Target, a nucleotide kinase: MTDLVNHPQHYAEHYDHEVIELTQHLSFCLGNAVKYILRAPFKGTELLDLQKAEWYVRRMVDEFSADECRAQVIARRGNFSSILCSFRNALVTELVLACGRGDKTSLNAVLSDLRENINRRK

Starting nanobody: QVQLAESGGGLVQPGGSLRLSCSASGGNVDRFMMGWYRQAPGKQRELVASILSPYIQFTNYADSVKGRFTISRDNVEKRVYLEMNNLKPEDTAVYYCNAVRLNEEYWGQGTQVTVSS

A model of the two together, with the target as the first chain:
């Protein structure tokens, strides 16, 4: 029986890990962007979820320094890369790495890719 | 439609080396995360290695292959490679190339690697 409080059903059937296992290591803007990207294919509100993710990514692009982007990745355990890859999502992987490395150029490329995905769905 | 084709499998003695190649056609895979998976008889398909798009350097390996296998990507030729060194009998499996993006996923047909005396 799925425990909707501890294991929200719309994530458990599609990923090997709970989304919280990844986002607990991310700060507010990055964590929300990742959350919305990962739930978009399965929630029935895909366009809206991607638009919410885009808002958070754009905020980091426009308002955050490289150091502030790095701060979005708070702590890492030894299995962080494994958990990140388990979601099988190139965009999420690029986003988390771009932020964690303070790589504003890659972060802009992620924003462009996300916008392209949004535009294909309108 | 992206199509993936693996090559380079074969029979090799323990301690030997092989290089697997995966070519992509029918679409652009530049923004895809590419990977190698393997499946031995009676076992579930498992991740061997993955490599991110050409724009961000990132690789991930299964613990069982770290230090022996190397994944790499050629962005000009649109190929992904798996260099397999110090091969062991437990590496015997069908190896599959995989490409993933947001909600797109593609698999190759697989190439057999057999490590036996």
């Amino acid at each position: 029986m799925t425990d909707l409080v501890n294991h929200p059903q719309h994530y458990a059937e599609h990923y090997d890990h709970e989304v919280i296992e990844l986002t607990q290591h991310l700060s507010f803007c990055l964590g929300n962007a990742v959350k919305y990207i990962l739930r978009a294919p399965f929630k029935g509100t895909e366009l809206l979820d991607l638009q919410k993710a885009e808002w958070y990514v754009r905020r980091m692009v426009d308002e955050f320094s490289a150091d502030e982007c790095r701060a979005q990745v708070i702590a890492r355990r030894g299995n962080f890369s494994s958990i990140l890859c388990s979601f099988r999502n190139a965009l999420v992987t690029e986003l988390v790495l771009a932020c964690g490395r303070g790589d504003k150029t890659s972060l802009n490329a992620v924003l462009s890719d996300l916008r392209e995905n949004i535009n294909r769905r309108k | 439609q992206v199509q993936l084709a693996e090559s380079g499998g074969g029979l090799v003695q323990p301690g030997g080396s092989l290089r697997l190649s995966c070519s992509a056609s029918g679409g652009n895979v530049d923004r895809f995360m590419m990977g190698w998976y393997r499946q031995a008889p009676g076992k579930q398909r498992e991740l061997v290695a993955s490599i991110l798009s050409p724009y961000i350097q990132f690789t991930n390996y299964a613990d069982s292959v770290k230090g022996r296998f190397t994944i790499s990507r050629d962005n000009v030729e649109k190929r992904v490679y798996l260099e397999m060194n110090n091969l062991k009998p437990e590496d015997t499996a069908v190896y599959y190339c995989n490409a993933v993006r947001l909600n797109e996923e593609y698999w190759g047909q697989g190439t057999q690697v057999t490590v036996s005396s």

The starting nanobody sat on a mostly helical surface. Its CDR2 covered target Cys85, Thr93, Glu94 and Leu97, Arg31 in CDR1 formed salt bridges with target Glu94 and Asp113, and CDR3 and framework side chains surrounded target Arg88, a loop residue. Numbering is sequential along each chain, not by an antibody scheme.

Every structure and binding outcome here was computed, and nothing was measured. All replacements were in the binder, each variant being built on and compared with the best design so far, the template.

With p.Glu105Asp, predicted binding moved upward, and the variant became the template. This CDR3 residue kept its salt bridge to target Arg88, while binder Asn98 gained a hydrogen bond to the same arginine. The shorter acid may have held Arg88 where both partners could reach it.

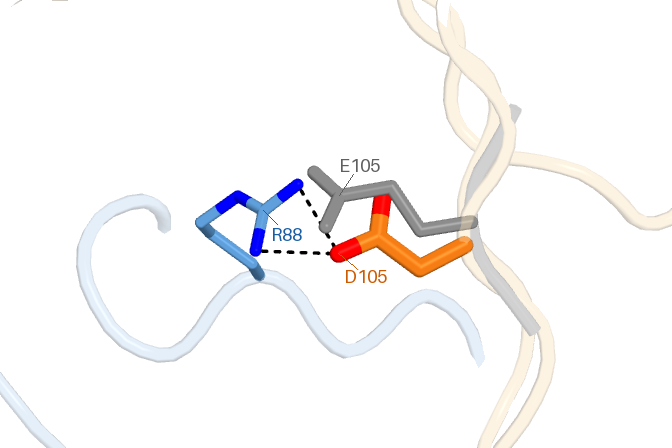
The p.Glu105Asp replacement beside target Arg88, with the old side chain in gray, the new one in orange and target residues in blue. Here and below, any dashes link polar atoms that lie close in one sampled model; the text goes by what most predictions agree on, which may be fewer bonds.

Per the model, p.Leu102His probably enhanced recognition of the target, so it was carried forward. The CDR3 leucine had leaned on target Asn117. Histidine instead nestled among target Ile37, Pro41, Leu50 and Leu91 and hydrogen-bonded to Glu46 and Asn89. A flat ring with polar nitrogens plausibly suited this greasy patch and its polar neighbors. Elsewhere, binder Arg31 and Arg101 gained hydrogen bonds to the target backbone, and binder Glu104 paired with target Arg120.

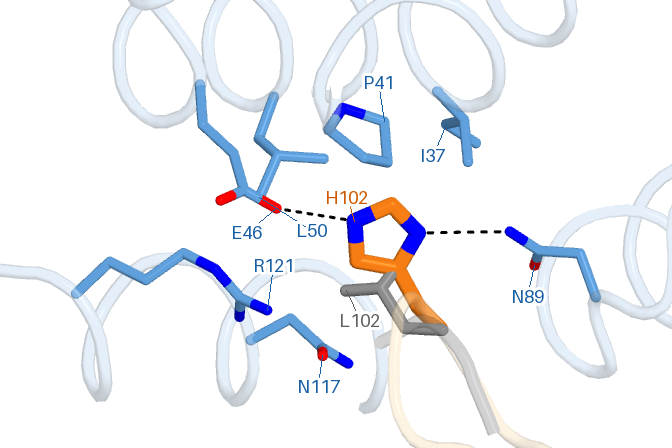
The p.Leu102His replacement with target Ile37, Pro41, Glu46, Leu50, Asn89, Asn117 and Arg121.

After p.Phe58Ile + p.Asn98Asp + p.Arg101Ile, the binder was predicted to bind far more loosely, and the template stayed. Phe58 in CDR2 had covered target Ser81, Cys85, Thr93 and Leu97. In CDR3, Asn98 had hydrogen-bonded to target Arg88, and Arg101 had formed salt bridges with target Asp113 and Glu116. The variant could not be placed reliably on the target, and this comparison could not apportion the blame.

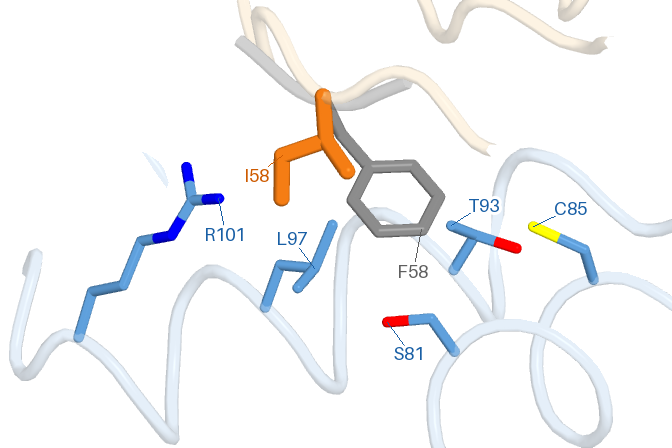
The p.Phe58Ile replacement, laid onto the template's pose, with target Ser81, Cys85, Thr93, Leu97 and Arg101.

For p.Val100Gly, the computed verdict was a gain, giving a new template. Valine in CDR3 had rested against target Arg88, whereas glycine made a backbone-to-backbone hydrogen bond with target Ala90. Removing the side chain may have let the loop settle closer. Binder Met33 and Leu47 now reached target Cys85, although Arg31 and Tyr37 of the binder each gave up a hydrogen bond and Phe58 lost touch with target Ser81.

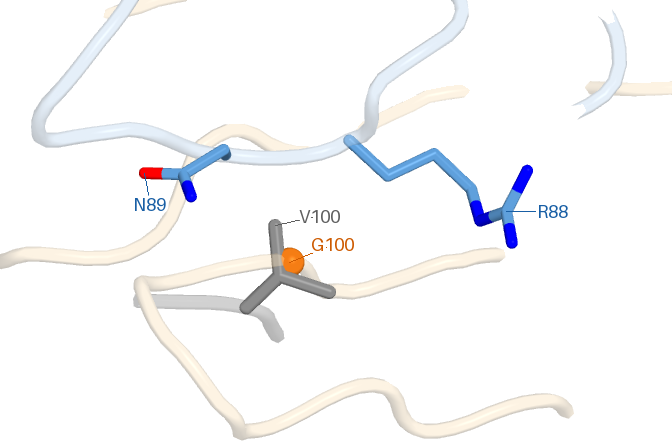
The p.Val100Gly replacement with target Arg88 and Asn89.

In this binder, p.Phe58Ile alone sharply reduced predicted binding and was dropped. The phenyl ring had spanned target Cys85, Thr93 and Leu97, and with isoleucine no dependable complex emerged. Hydrophobicity alone was apparently not enough for this helical surface. This replacement could also have accounted for the earlier triple's result, though that did not clear its two companions.

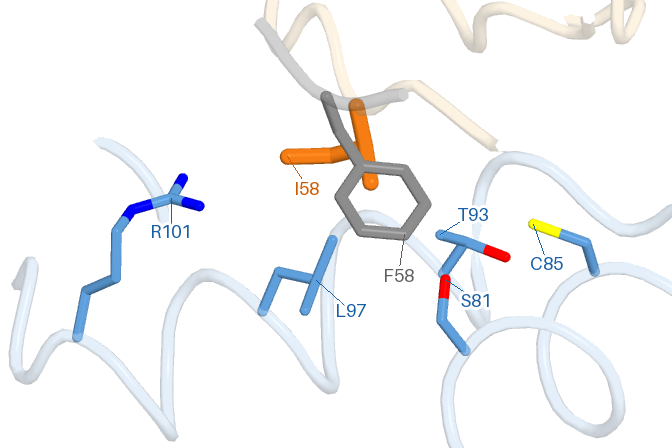
The p.Phe58Ile replacement with target Ser81, Cys85, Thr93, Leu97 and Arg101.

The p.Phe32Trp + p.Ser50Phe + p.Asn98His variant was expected to lose much of its affinity and was set aside. Phe32 in CDR1 had only grazed target Ala90, Ser50 in CDR2 had touched target Cys85, and Asn98 lay against target Arg88. All three side chains grew, so crowding was a reasonable guess, but there was no trustworthy pose in which to check it.

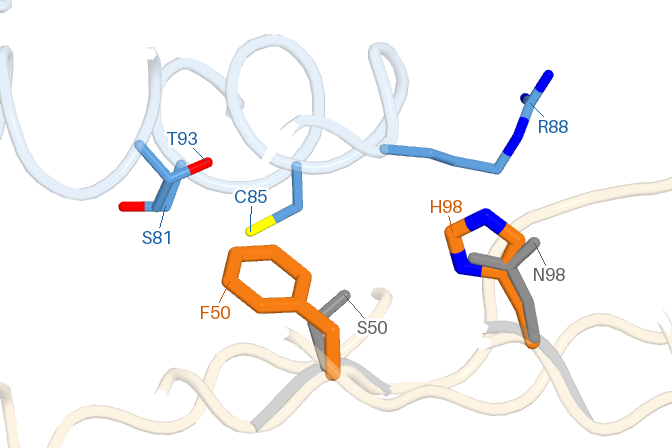
The p.Ser50Phe and p.Asn98His replacements, laid onto the template's pose, with target Ser81, Cys85, Arg88 and Thr93.

With p.Asn103Ser, modelled binding moved neither up nor down, and the template kept asparagine. That CDR3 residue had touched target Pro41 and hydrogen-bonded to Glu46, while serine bonded to target Arg121 instead. One polar contact seemed to compensate for the other.

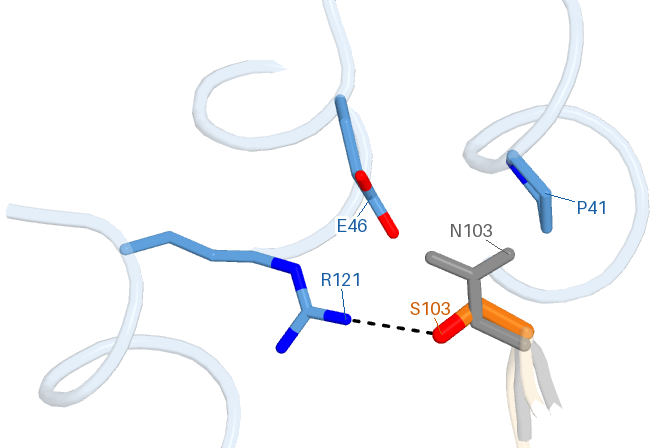
The p.Asn103Ser replacement with target Pro41, Glu46 and Arg121.

Per the model, p.Leu52Thr probably left recognition intact, and it was not adopted. Leucine in CDR2 had pressed against target Thr93 and Glu94, but the smaller threonine only brushed Thr93 and Leu97. Binder Phe58 meanwhile traded target Thr93 for Ser81. Close packing at position 52 therefore looked dispensable.

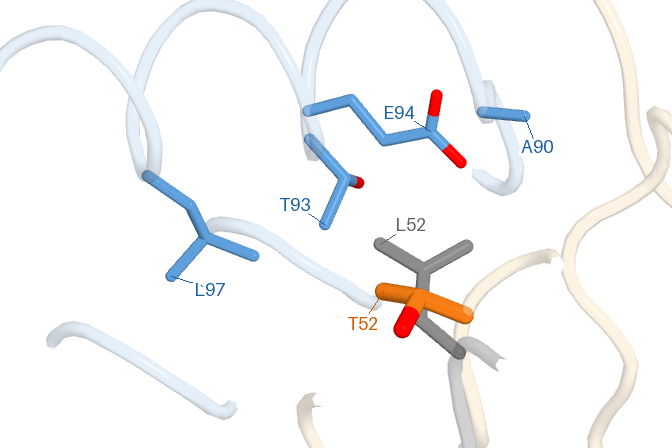
The p.Leu52Thr replacement with target Ala90, Thr93, Glu94 and Leu97.

After p.Glu104Asp, the binder was predicted to bind as before, leaving the template unchanged. Either acid at this CDR3 position made only glancing contact with target Arg88, which may explain why length mattered little. A new backbone hydrogen bond between binder His102 and target Asn89 brought no evident benefit.

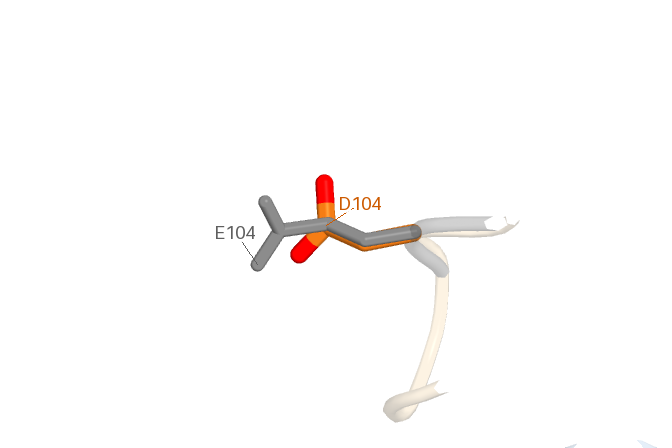
The p.Glu104Asp replacement, with no target residue close enough to be drawn.

For p.Phe58Thr, the computed verdict was a large loss, and phenylalanine stayed. Threonine is small and partly polar, and presumably could not cover target Cys85, Thr93 and Leu97 as the ring had. As with isoleucine, the binding pose became uncertain.

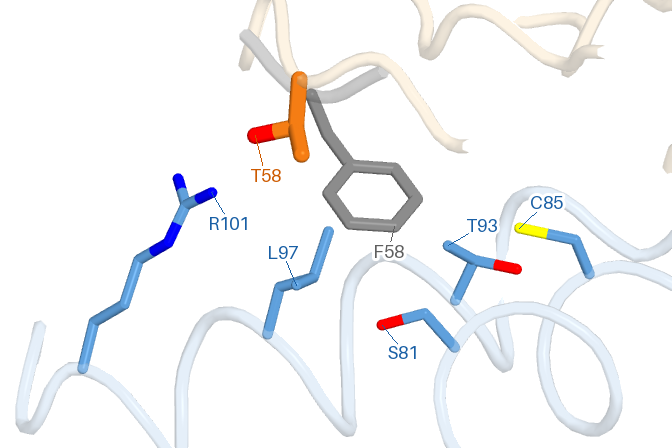
The p.Phe58Thr replacement, laid onto the template's pose, with target Ser81, Cys85, Thr93, Leu97 and Arg101.

Together, p.Met33Ile + p.Gly100Met + p.His102Tyr greatly reduced predicted binding and were discarded. Isoleucine in CDR1 retained target Ala90 and Thr93 but no longer reached Cys85 or Arg88. Methionine at 100 lay against target Arg88, without glycine's backbone bond to Ala90. Tyrosine kept histidine's contacts and added target Asn117 and Arg121. Binder Leu47 and Ser50 also came away from target Cys85. The lost contacts hinted at positions 33 and 100, but no replacement was tested separately.

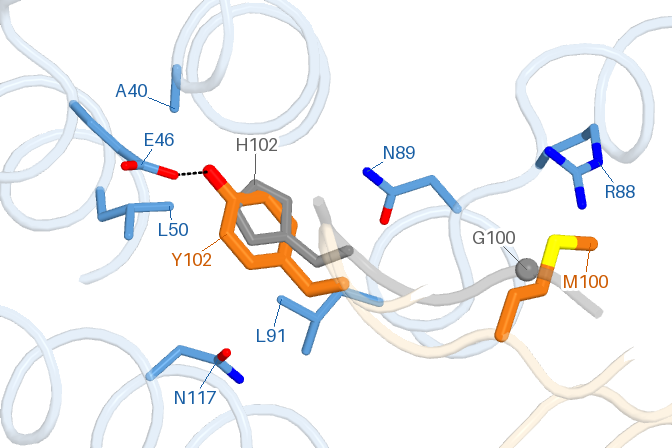
The p.His102Tyr and p.Gly100Met replacements with target Ala40, Glu46, Leu50, Arg88, Asn89, Leu91 and Asn117.

The p.Val29Leu + p.Met33Leu + p.Glu104Asp variant was expected to gain affinity and took over as the template. Position 29 in CDR1 had no lasting target contact with either side chain. Leu33 touched target Cys85, Arg88, Ala90 and Thr93, just as methionine had, and Asp104 remained peripheral. Framework Asn60 gained a hydrogen bond to target Ser82. Since p.Glu104Asp alone had been neutral, the CDR1 replacements may have contributed, but the contacts did little to explain the gain.

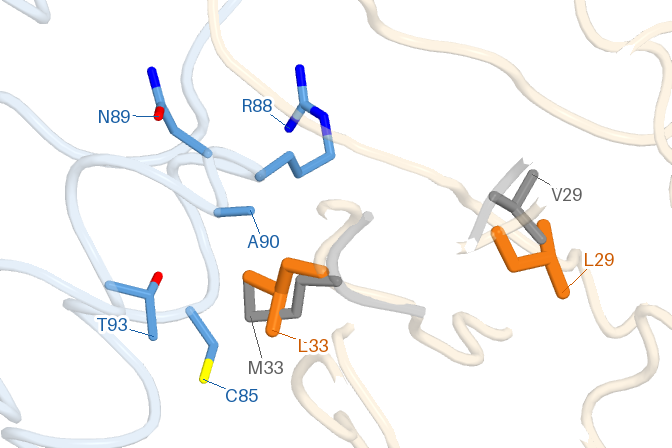
The p.Met33Leu and p.Val29Leu replacements with target Cys85, Arg88, Asn89, Ala90 and Thr93.

With p.His102Met, predicted binding held about level, so histidine remained. Methionine gave up target Ile37, Pro41 and the Glu46 hydrogen bond, but kept Leu50 and Leu91, touched Asn117 and made a backbone bond with Asn89. Binder Arg101 gained a salt bridge to target Asp113, while binder Ser53 lost its bond to target Glu94. Histidine's polar contact was evidently replaceable. Reaching the two target leucines, which the original leucine had not done, may have mattered more.

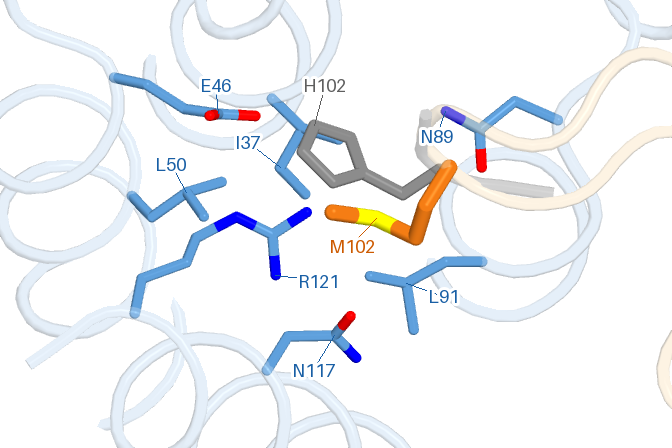
The p.His102Met replacement with target Ile37, Glu46, Leu50, Asn89, Leu91, Asn117 and Arg121.

Per the model, p.Phe58Pro probably impaired recognition severely, and it was rejected. In this template the ring lay across target Ser81, Cys85, Thr93 and Leu97, and proline yielded no credible complex. Proline also constrains the backbone, but the similar results with isoleucine and threonine pointed to loss of the broad ring as the shared cause.

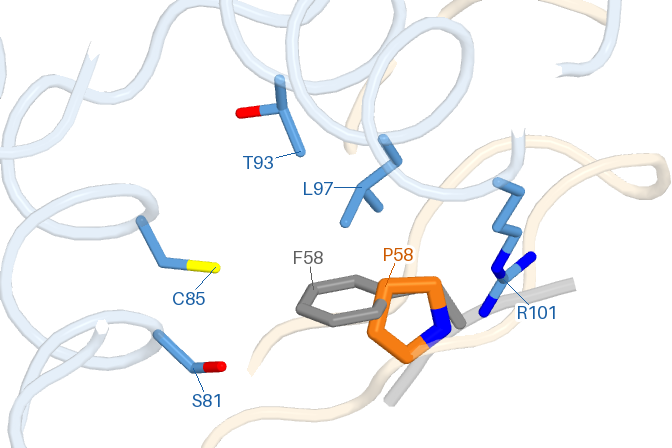
The p.Phe58Pro replacement with target Ser81, Cys85, Thr93, Leu97 and Arg101.

After p.Arg31Lys + p.Phe32Leu + p.Gly100Ala, the binder was predicted to bind more loosely, and the template stood. Lysine preserved the salt bridge to target Asp113, and Leu32, like phenylalanine, scarcely met target Ala90. Alanine touched target Arg88 but lacked glycine's backbone bond to Ala90, which binder Arg101 now made. Binder His102 shifted from target Pro41, Glu46 and Leu50 toward Asn89 and Asn117. Even a methyl group at 100 may have displaced CDR3, although the other two replacements could not be excluded.

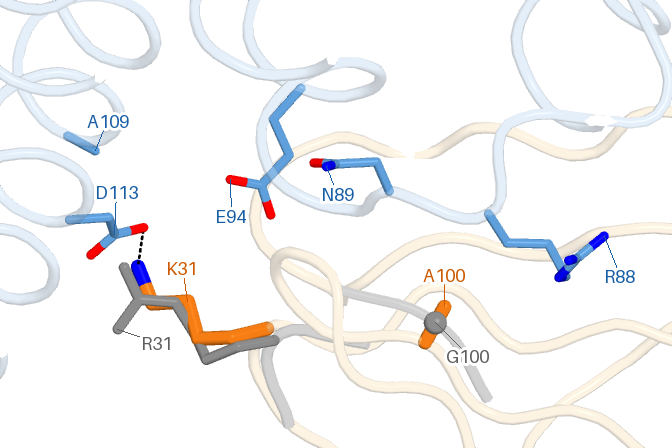
The p.Arg31Lys and p.Gly100Ala replacements with target Arg88, Asn89, Glu94, Ala109 and Asp113.

For p.Arg31Tyr, the computed verdict was a heavy loss, and arginine was retained. It had formed a salt bridge with target Asp113, which an uncharged tyrosine cannot do, and the variant had no convincing pose. The missing charge, the bulky ring or both could have been responsible.

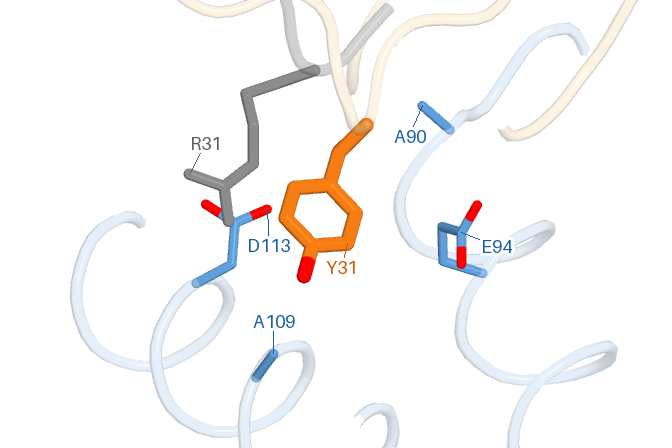
The p.Arg31Tyr replacement with target Ala90, Glu94, Ala109 and Asp113.

The best design overall carried p.Val29Leu + p.Met33Leu + p.Val100Gly + p.Leu102His + p.Glu104Asp + p.Glu105Asp. Its predicted binding was far better than that of the starting nanobody, and its interface was modelled with confidence.

Final sequence: QVQLAESGGGLVQPGGSLRLSCSASGGNLDRFLMGWYRQAPGKQRELVASILSPYIQFTNYADSVKGRFTISRDNVEKRVYLEMNNLKPEDTAVYYCNAGRHNDDYWGQGTQVTVSS

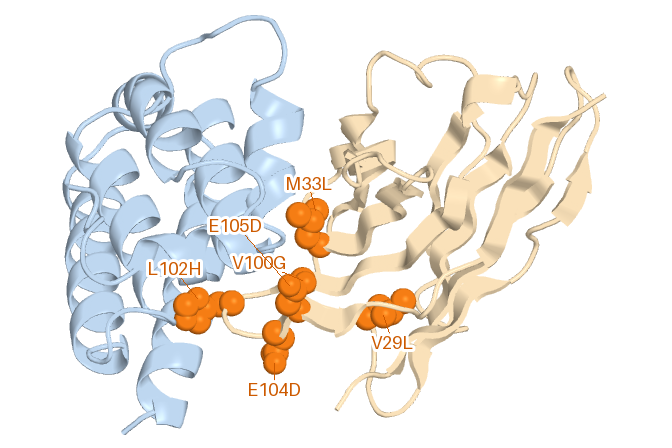
The whole final complex, with the target in pale blue, the binder in pale orange and side chains that differ from the start as orange spheres.

Against this target, the predictions favored phenylalanine at binder position 58, spread over target Ser81, Cys85, Thr93 and Leu97, and arginine at 31, facing target Asp113. In CDR3 they favored glycine at 100, with its backbone against target Ala90, histidine or methionine at 102 to reach target Leu50 and Leu91, and the shorter acid, aspartate, at 105 for target Arg88. Leucine or methionine at 33 covered the surface from target Cys85 to Thr93, while positions 52, 103 and 104 tolerated the smaller side chains tried. The clearest things to avoid were smaller, nonaromatic residues at 58 and tyrosine at 31. Restoring a side chain at 100, or enlarging 32, 50 and 98 together, also looked unfavorable, though that evidence came largely from combined replacements.